# Mutating a nanobody against a YraN family protein

The starting design is a 117-residue nanobody that sits across a helix, a loop and a strand of its target, a YraN family protein from Senegalimassilia.

Target sequence: MVGIDTQHEAEGIAARFLTRHGYEIIARRWRCPSGTADIIARDSEELVFAGVAASRKAHPAARPVDSEKRARLESVAAAFTSRYDAECIPFRFDVVSVVIYDGSDRAMIRHHINALG

Starting nanobody: EVQLVESGGGLVQPGGSLRLSCAASGGTSSTNIMGWFRQAPGKEREFVAAINTLNGNTAYADSVKGRFTISADNSKNTAYLQMNSLKPEDTAVYYCAKRTSFFTYDWGQGTLVTVSS

Numbering runs sequentially along each chain, without an antibody scheme. The binder's CDR3 loop lays F102 and F103 between the target helix carrying E74 and the target strand carrying F91. CDR1 and CDR2 meet the target loop at E87 and C88, while the framework reaches target P90 and E45.

Every structure and change in binding here comes from computation, not experiment. Each mutant is compared with its parent sequence, the best binder so far.

## I51→V + N57→Y

In CDR2, I51 and N57 only graze target C88. Is the binder with I51→V + N57→Y weaker or stronger?

Weaker, by prediction, so the parent sequence stays. The mutant cannot be placed reliably on the target, and such faint original contacts do not explain why.

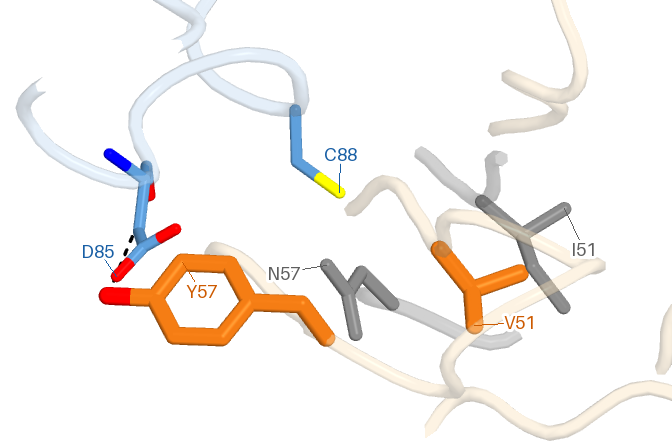
N57→Y and I51→V near target D85 and C88, with old side chains gray, new ones orange and target residues blue. Throughout, dashed lines are the polar contacts of just the one model drawn; the text counts only contacts that most of the models share.

## R99→F + F102→V

R99 hydrogen-bonds to the backbone of target E87 and I89 and leans on F91, while F102 lies against target E74, A78 and F91. Does R99→F + F102→V disrupt association?

Yes, predicted association is severely disrupted, and no dependable arrangement emerges. Phenylalanine cannot supply arginine's side-chain hydrogen bonds, and valine covers less surface than an aromatic ring, so either loss could be responsible.

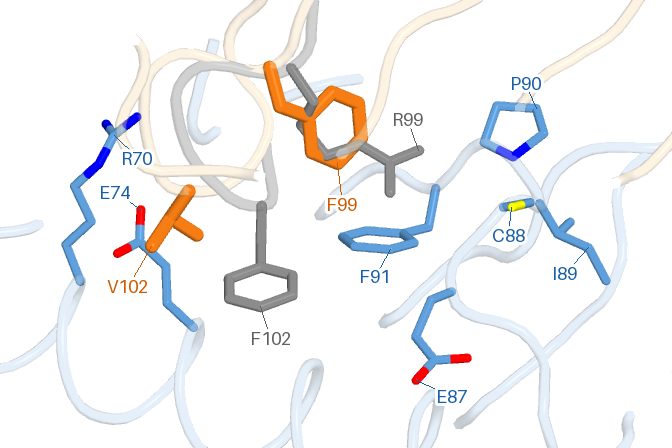
R99→F and F102→V, overlaid on the parent's pose, with target E74, E87, I89 and F91.

## A50→H + T104→S

A50 rests against target C88, and T104 hydrogen-bonds to target R70. Does A50→H + T104→S reduce affinity?

Yes, predicted affinity falls sharply, leaving the binder's position uncertain. Serine retains a hydroxyl, so the likelier culprit is histidine crowding the target loop, though neither mutation is tested alone.

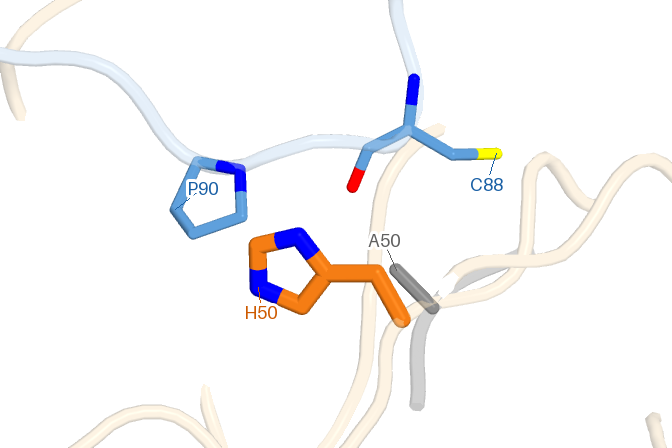
A50→H beside target C88 and P90.

## S101→T + F102→W

In CDR3, S101 hydrogen-bonds to target E74, and F102 contacts target E74, A78 and F91. Weaker or stronger: the binder with S101→T + F102→W?

Much stronger, by prediction, and this mutant becomes the parent sequence. T101 keeps the hydrogen bond and also presses against target E74. W102 bonds to that glutamate through its backbone and spreads over target A77, A78, T81, E87 and F91. Elsewhere, binder N52 gains packing against target E87, and binder F103 against target F49 and A77.

The larger ring probably bridges helix and loop more fully while threonine's methyl adds contact, but their contributions cannot be separated.

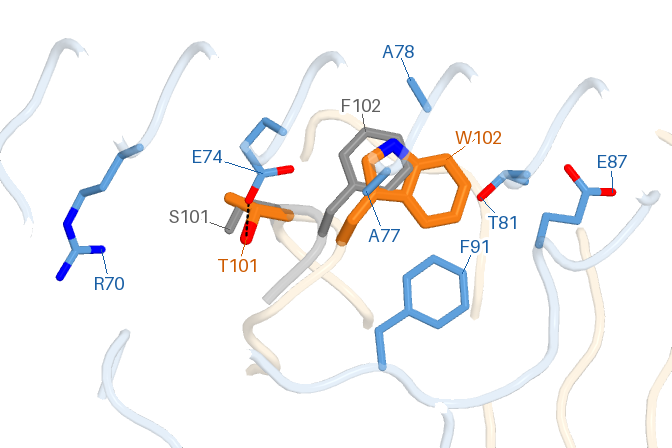
F102→W and S101→T among target E74, A77, A78, T81, E87 and F91.

## A50→T + N52→L

A50 touches target C88, while N52 lies against target E87 and hydrogen-bonds to it. Does A50→T + N52→L disrupt association?

Yes, modelled association suffers badly, with no trustworthy placement. Leucine cannot hydrogen-bond to the glutamate, and branched threonine may be too large for alanine's space.

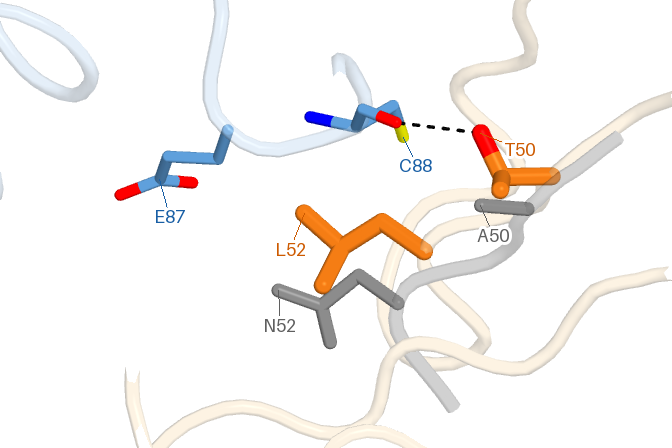
N52→L and A50→T beside target E87 and C88.

## A59→K + T101→K

A59 sits against target C88, and T101 touches and hydrogen-bonds to target E74. Does A59→K + T101→K reduce affinity?

Yes, computed affinity drops steeply, and the new contacts are unresolved. Lysine might seem suited to an acidic surface, but its long chain may fit poorly where short residues sat close to the target.

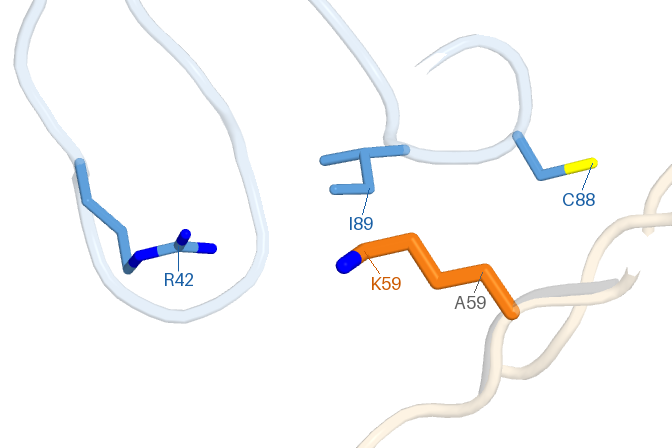
A59→K, overlaid on the parent's pose, with target R42, C88 and I89.

## R99→Y + F103→M

R99 bonds to the backbone of target E87 and I89. F103 nestles among target F49, L73, E74, A77, F91, R92, F93 and L116. Is binding weaker or stronger with R99→Y + F103→M?

Far weaker, the prediction says, without a settled pose. Tyrosine probably cannot reproduce arginine's bonds, and flexible methionine may fill the largely hydrophobic pocket less well than a flat ring.

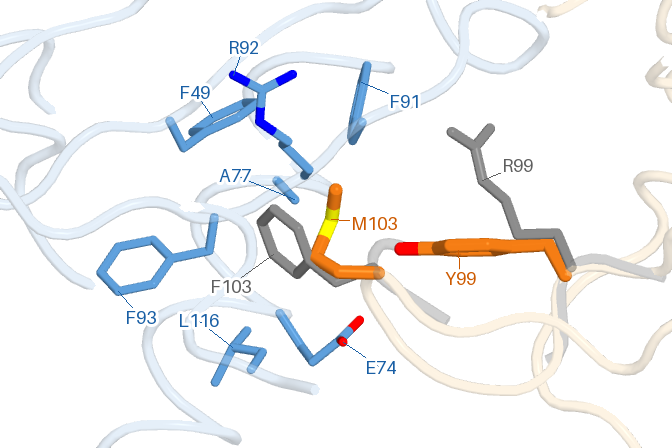
F103→M and R99→Y, overlaid on the parent's pose, with target F49, F91, F93 and L116.

## I51→V + L54→V

I51 brushes target C88, and L54, also in CDR2, makes no lasting target contact. Does I51→V + L54→V disrupt association?

No, association is predicted to improve, and both mutations join the parent sequence. V51 still only brushes target C88 and V54 finds no steady partner, so contacts do not explain the gain. The result does suggest that N57→Y was the liability when paired with I51→V earlier.

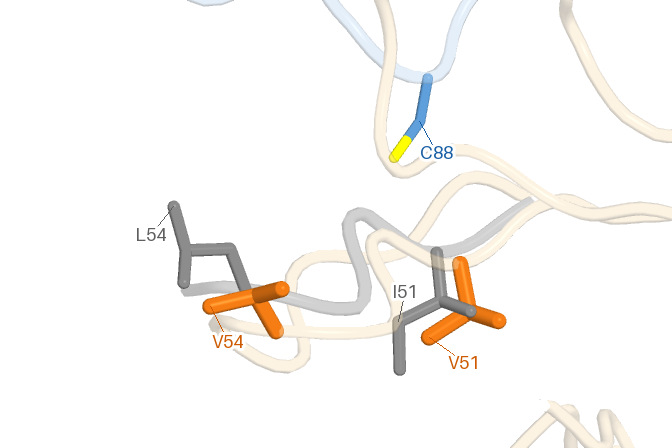
I51→V and L54→V with target C88.

## R99→K + T101→N

R99 holds the target backbone at E87 and I89, while T101 touches and bonds to target E74. Does R99→K + T101→N reduce affinity?

Yes, expected affinity decreases greatly, and no convincing complex appears. Lysine preserves the positive charge but lacks arginine's broad fan of hydrogen-bond donors, while asparagine stays polar but loses threonine's methyl. Shape may therefore matter at either position.

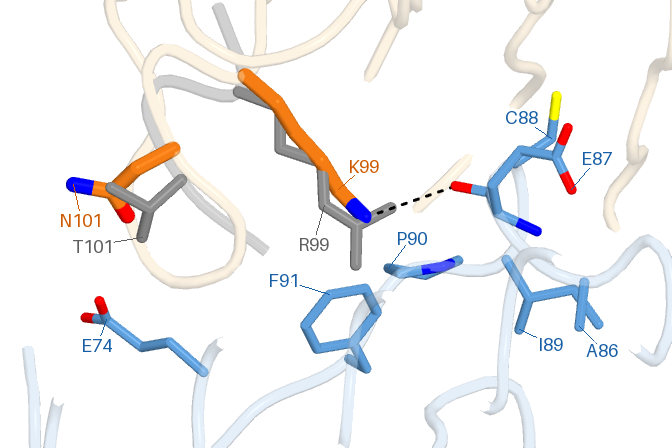
R99→K and T101→N with target E74, E87, I89 and F91.

## R99→M + Y105→W

R99 bonds to the target loop's backbone, and Y105 skims target P90 and F91. Weaker or stronger: the binder with R99→M + Y105→W?

Much weaker in the computation, with its placement in doubt. Methionine is long but cannot donate arginine's hydrogen bonds, a plausible cause given the other replacements here. The bulkier W105 could also contribute.

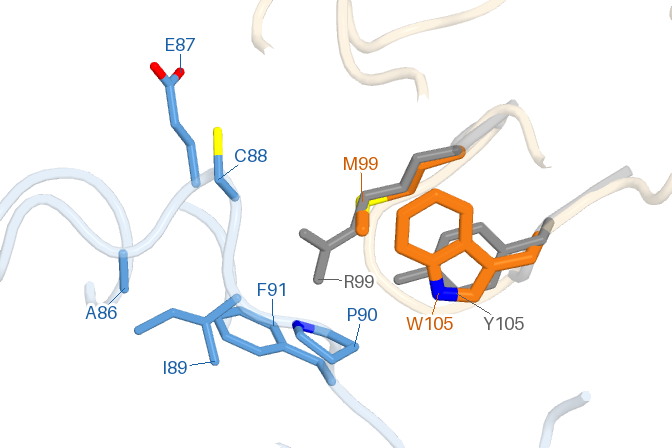
R99→M and Y105→W, overlaid on the parent's pose, with target E87, I89, P90 and F91.

## N55→K + W102→Y

N55 hydrogen-bonds to target E87. W102 covers target A77, A78, T81, E87 and F91, and its backbone bonds to target E74. Does N55→K + W102→Y disrupt association?

Yes, predicted association is heavily impaired. K55 forms a salt bridge with target E87, but Y102 retains only target A78 and F91. Binder N52 loses its packing and N57 its hydrogen bond at target E87, while T101 loses packing against target E74. The salt bridge apparently cannot offset a smaller ring and loosened neighbors.

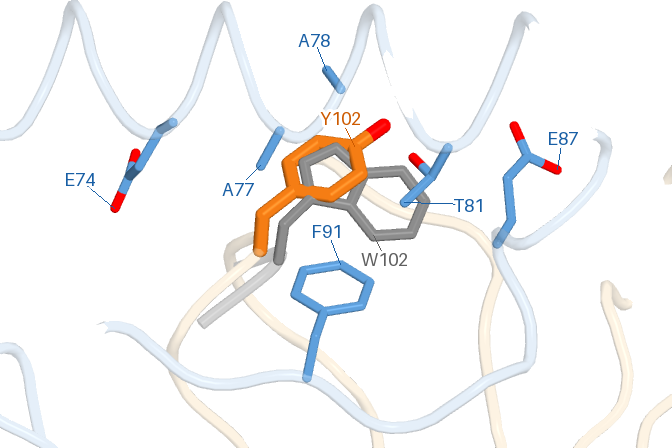
W102→Y among target E74, A77, A78, T81, E87 and F91.

## A50→I + A59→S

Both CDR2 alanines lie against target C88. Does A50→I + A59→S reduce affinity?

Yes, modelled affinity is far lower, and the binder has no clear position. Isoleucine may overfill a close contact, as histidine and threonine may have done, while serine brings polarity to a spot that seems to suit a methyl group.

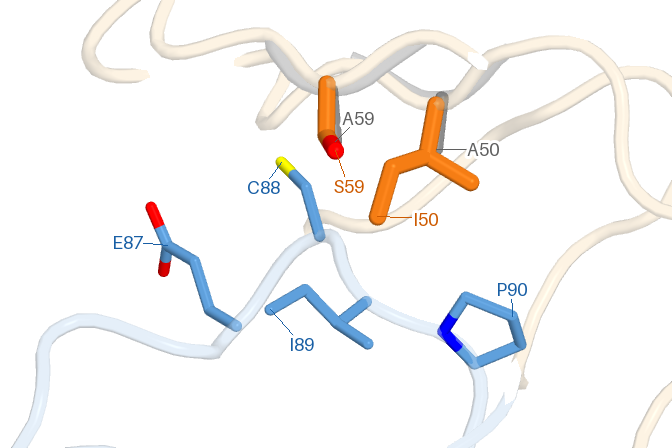
A50→I and A59→S, overlaid on the parent's pose, with target E87, C88, I89 and P90.

## N52→S + R99→Y

N52 touches and hydrogen-bonds to target E87, and R99 bonds to the backbone of target E87 and I89. Is the binder with N52→S + R99→Y weaker or stronger?

It is predicted to be far weaker, with contacts too uncertain to describe. Serine may fall short of the glutamate, and tyrosine lacks arginine's multiple donors, so both could loosen the hold on the same loop.

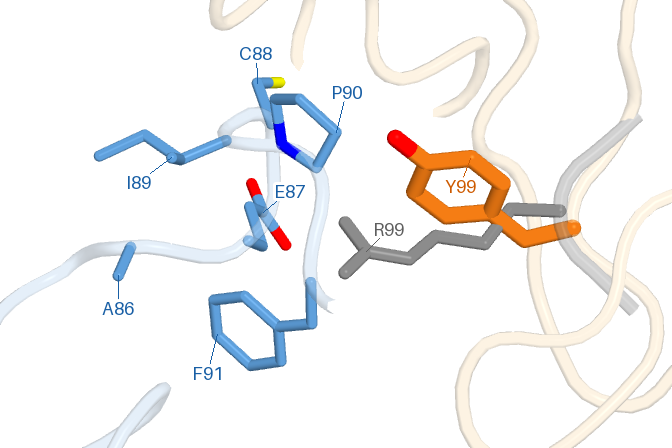
R99→Y, overlaid on the parent's pose, with target E87, C88, I89 and F91.

## I33→V + N55→S

I33 in CDR1 rests on target E87 and C88, and N55 hydrogen-bonds to target E87. Does I33→V + N55→S disrupt association?

No, computed association is promoted, making this mutant the parent sequence. V33 keeps both contacts, and S55 keeps the hydrogen bond. Smaller side chains might settle more easily around the loop, but the unchanged partners offer no clear explanation.

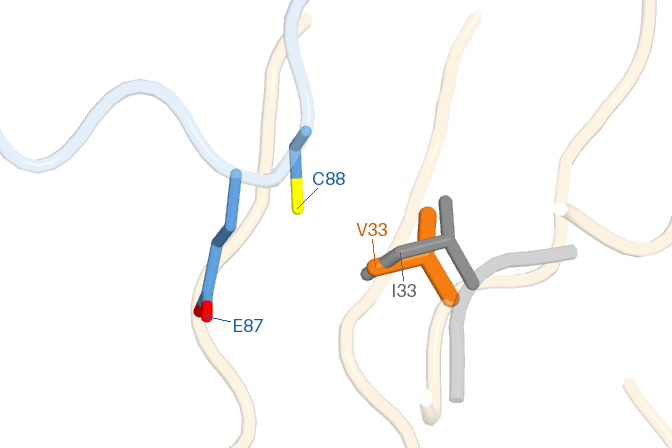
I33→V beside target E87 and C88.

## A50→N + W102→K

A50 meets target C88, while W102 spans from the target helix to E87 and F91. Does A50→N + W102→K reduce affinity?

Yes, predicted affinity declines sharply. N50 stays against target C88 and adds a hydrogen bond to its backbone, and binder A59 gains target I89. However, K102 merely grazes target E74, binder V33 loses target C88, and binder F47 and A61 lose target E45. Losing tryptophan's broad surface probably outweighs the added bond, and N50 may also shift the binder.

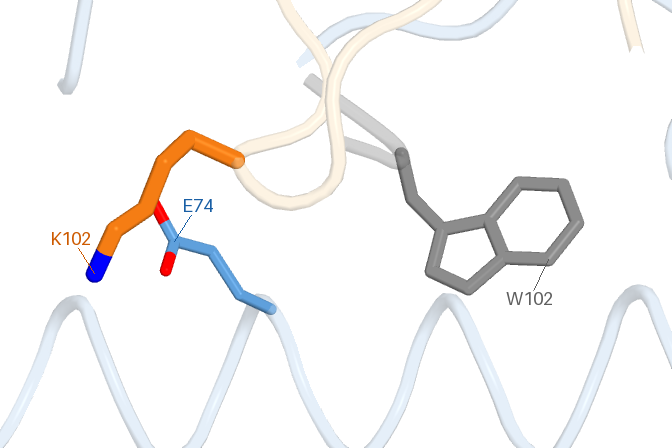
W102→K near target E74, with the old binder overlaid on the new pose.

## S55→N + F103→Y

S55 hydrogen-bonds to target E87. F103 fills the pocket lined by target F49, L73, F91, F93 and L116, with a backbone bond to target E74. Weaker or stronger: the binder with S55→N + F103→Y?

Much weaker, as modelled. Y103 touches and hydrogen-bonds to target E74 but loses the rest of the pocket, and N55 has no steady partner. Binder A59 gains target I89, but binder N52 loses packing at target E87, as do binder F47 and A61 at target E45. Since earlier parent sequences tolerated N55, the likelier cause is the cost of burying tyrosine's hydroxyl among nonpolar residues.

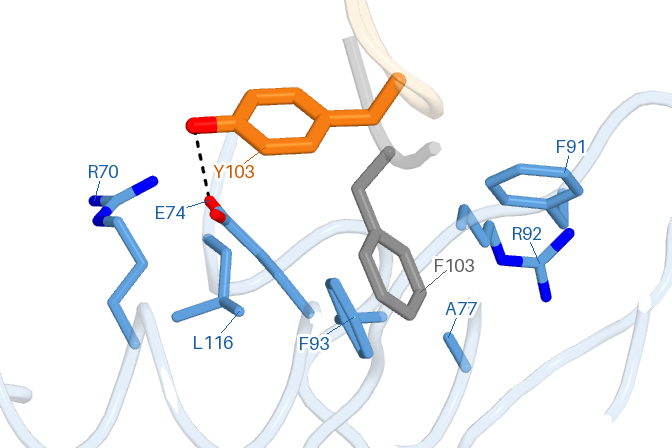
F103→Y with target E74, A77, F91, F93 and L116.

## N57→R + T104→H

N57 hydrogen-bonds to target D85 and E87, while T104 now only brushes target R70. Does N57→R + T104→H reduce affinity?

No, predicted affinity seems about steady, and the parent sequence is kept. R57 lies against target D85 without the former hydrogen bonds, and H104 makes no persistent contact. Those interactions may contribute little, although opposing effects could also cancel.

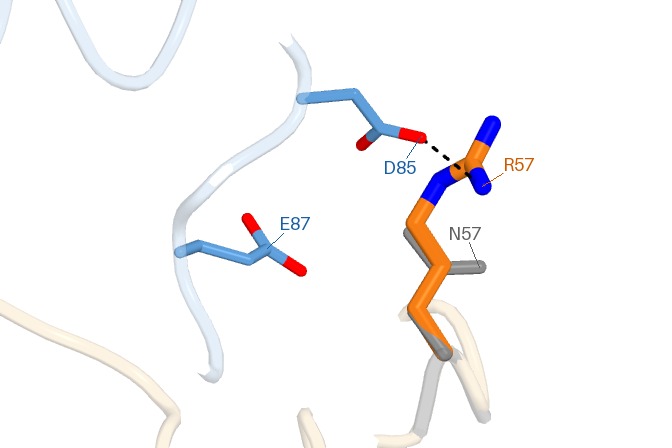
N57→R beside target D85 and E87.

## The resulting design and what the target wants

The best design carries I33→V + I51→V + L54→V + N55→S + S101→T + F102→W. It is predicted to bind far better than the start, with a confidently modelled interface.

Final nanobody: EVQLVESGGGLVQPGGSLRLSCAASGGTSSTNVMGWFRQAPGKEREFVAAVNTVSGNTAYADSVKGRFTISADNSKNTAYLQMNSLKPEDTAVYYCAKRTTWFTYDWGQGTLVTVSS

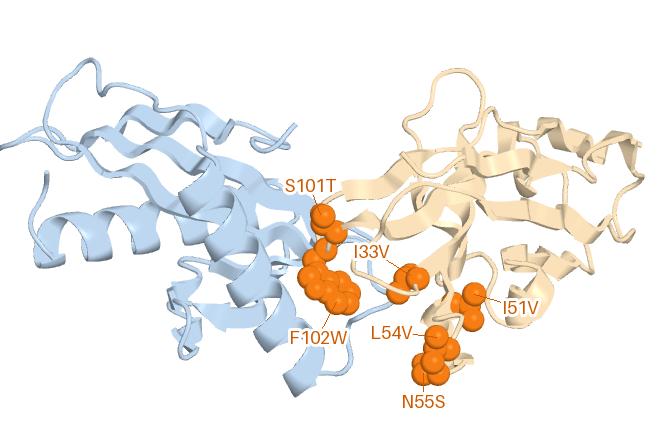
The whole final complex, with the target pale blue, the binder pale orange and side chains that differ from the start as orange spheres.

Because the mutations come in pairs, preferences at single positions are inferences. In CDR3, the predictions favor a broad aromatic W102 across the target's helix and loop, a nonpolar F103 ring in the hydrophobic pocket, and a compact, hydrogen-bonding T101 beside target E74. They also favor R99 donating hydrogen bonds to the backbone of target E87 and I89, since every mutant replacing it fares far worse.

In CDR1 and CDR2, the predictions favor modest side chains: A50 and A59 against target C88, V33 over target E87 and C88, and polar N52 and S55 bonding to target E87. Valines at binder positions 51 and 54 are favored together for unclear reasons, while positions 57 and 104 seem to allow some variation.

The predictions argue against enlarging binder A50, putting a smaller residue in place of W102, or adding a hydroxyl to F103. Despite the site's acidic residues, every mutant that introduces lysine is predicted to bind far more weakly, which suggests that close fit and well-placed hydrogen bonds count for more here than opposite charge alone.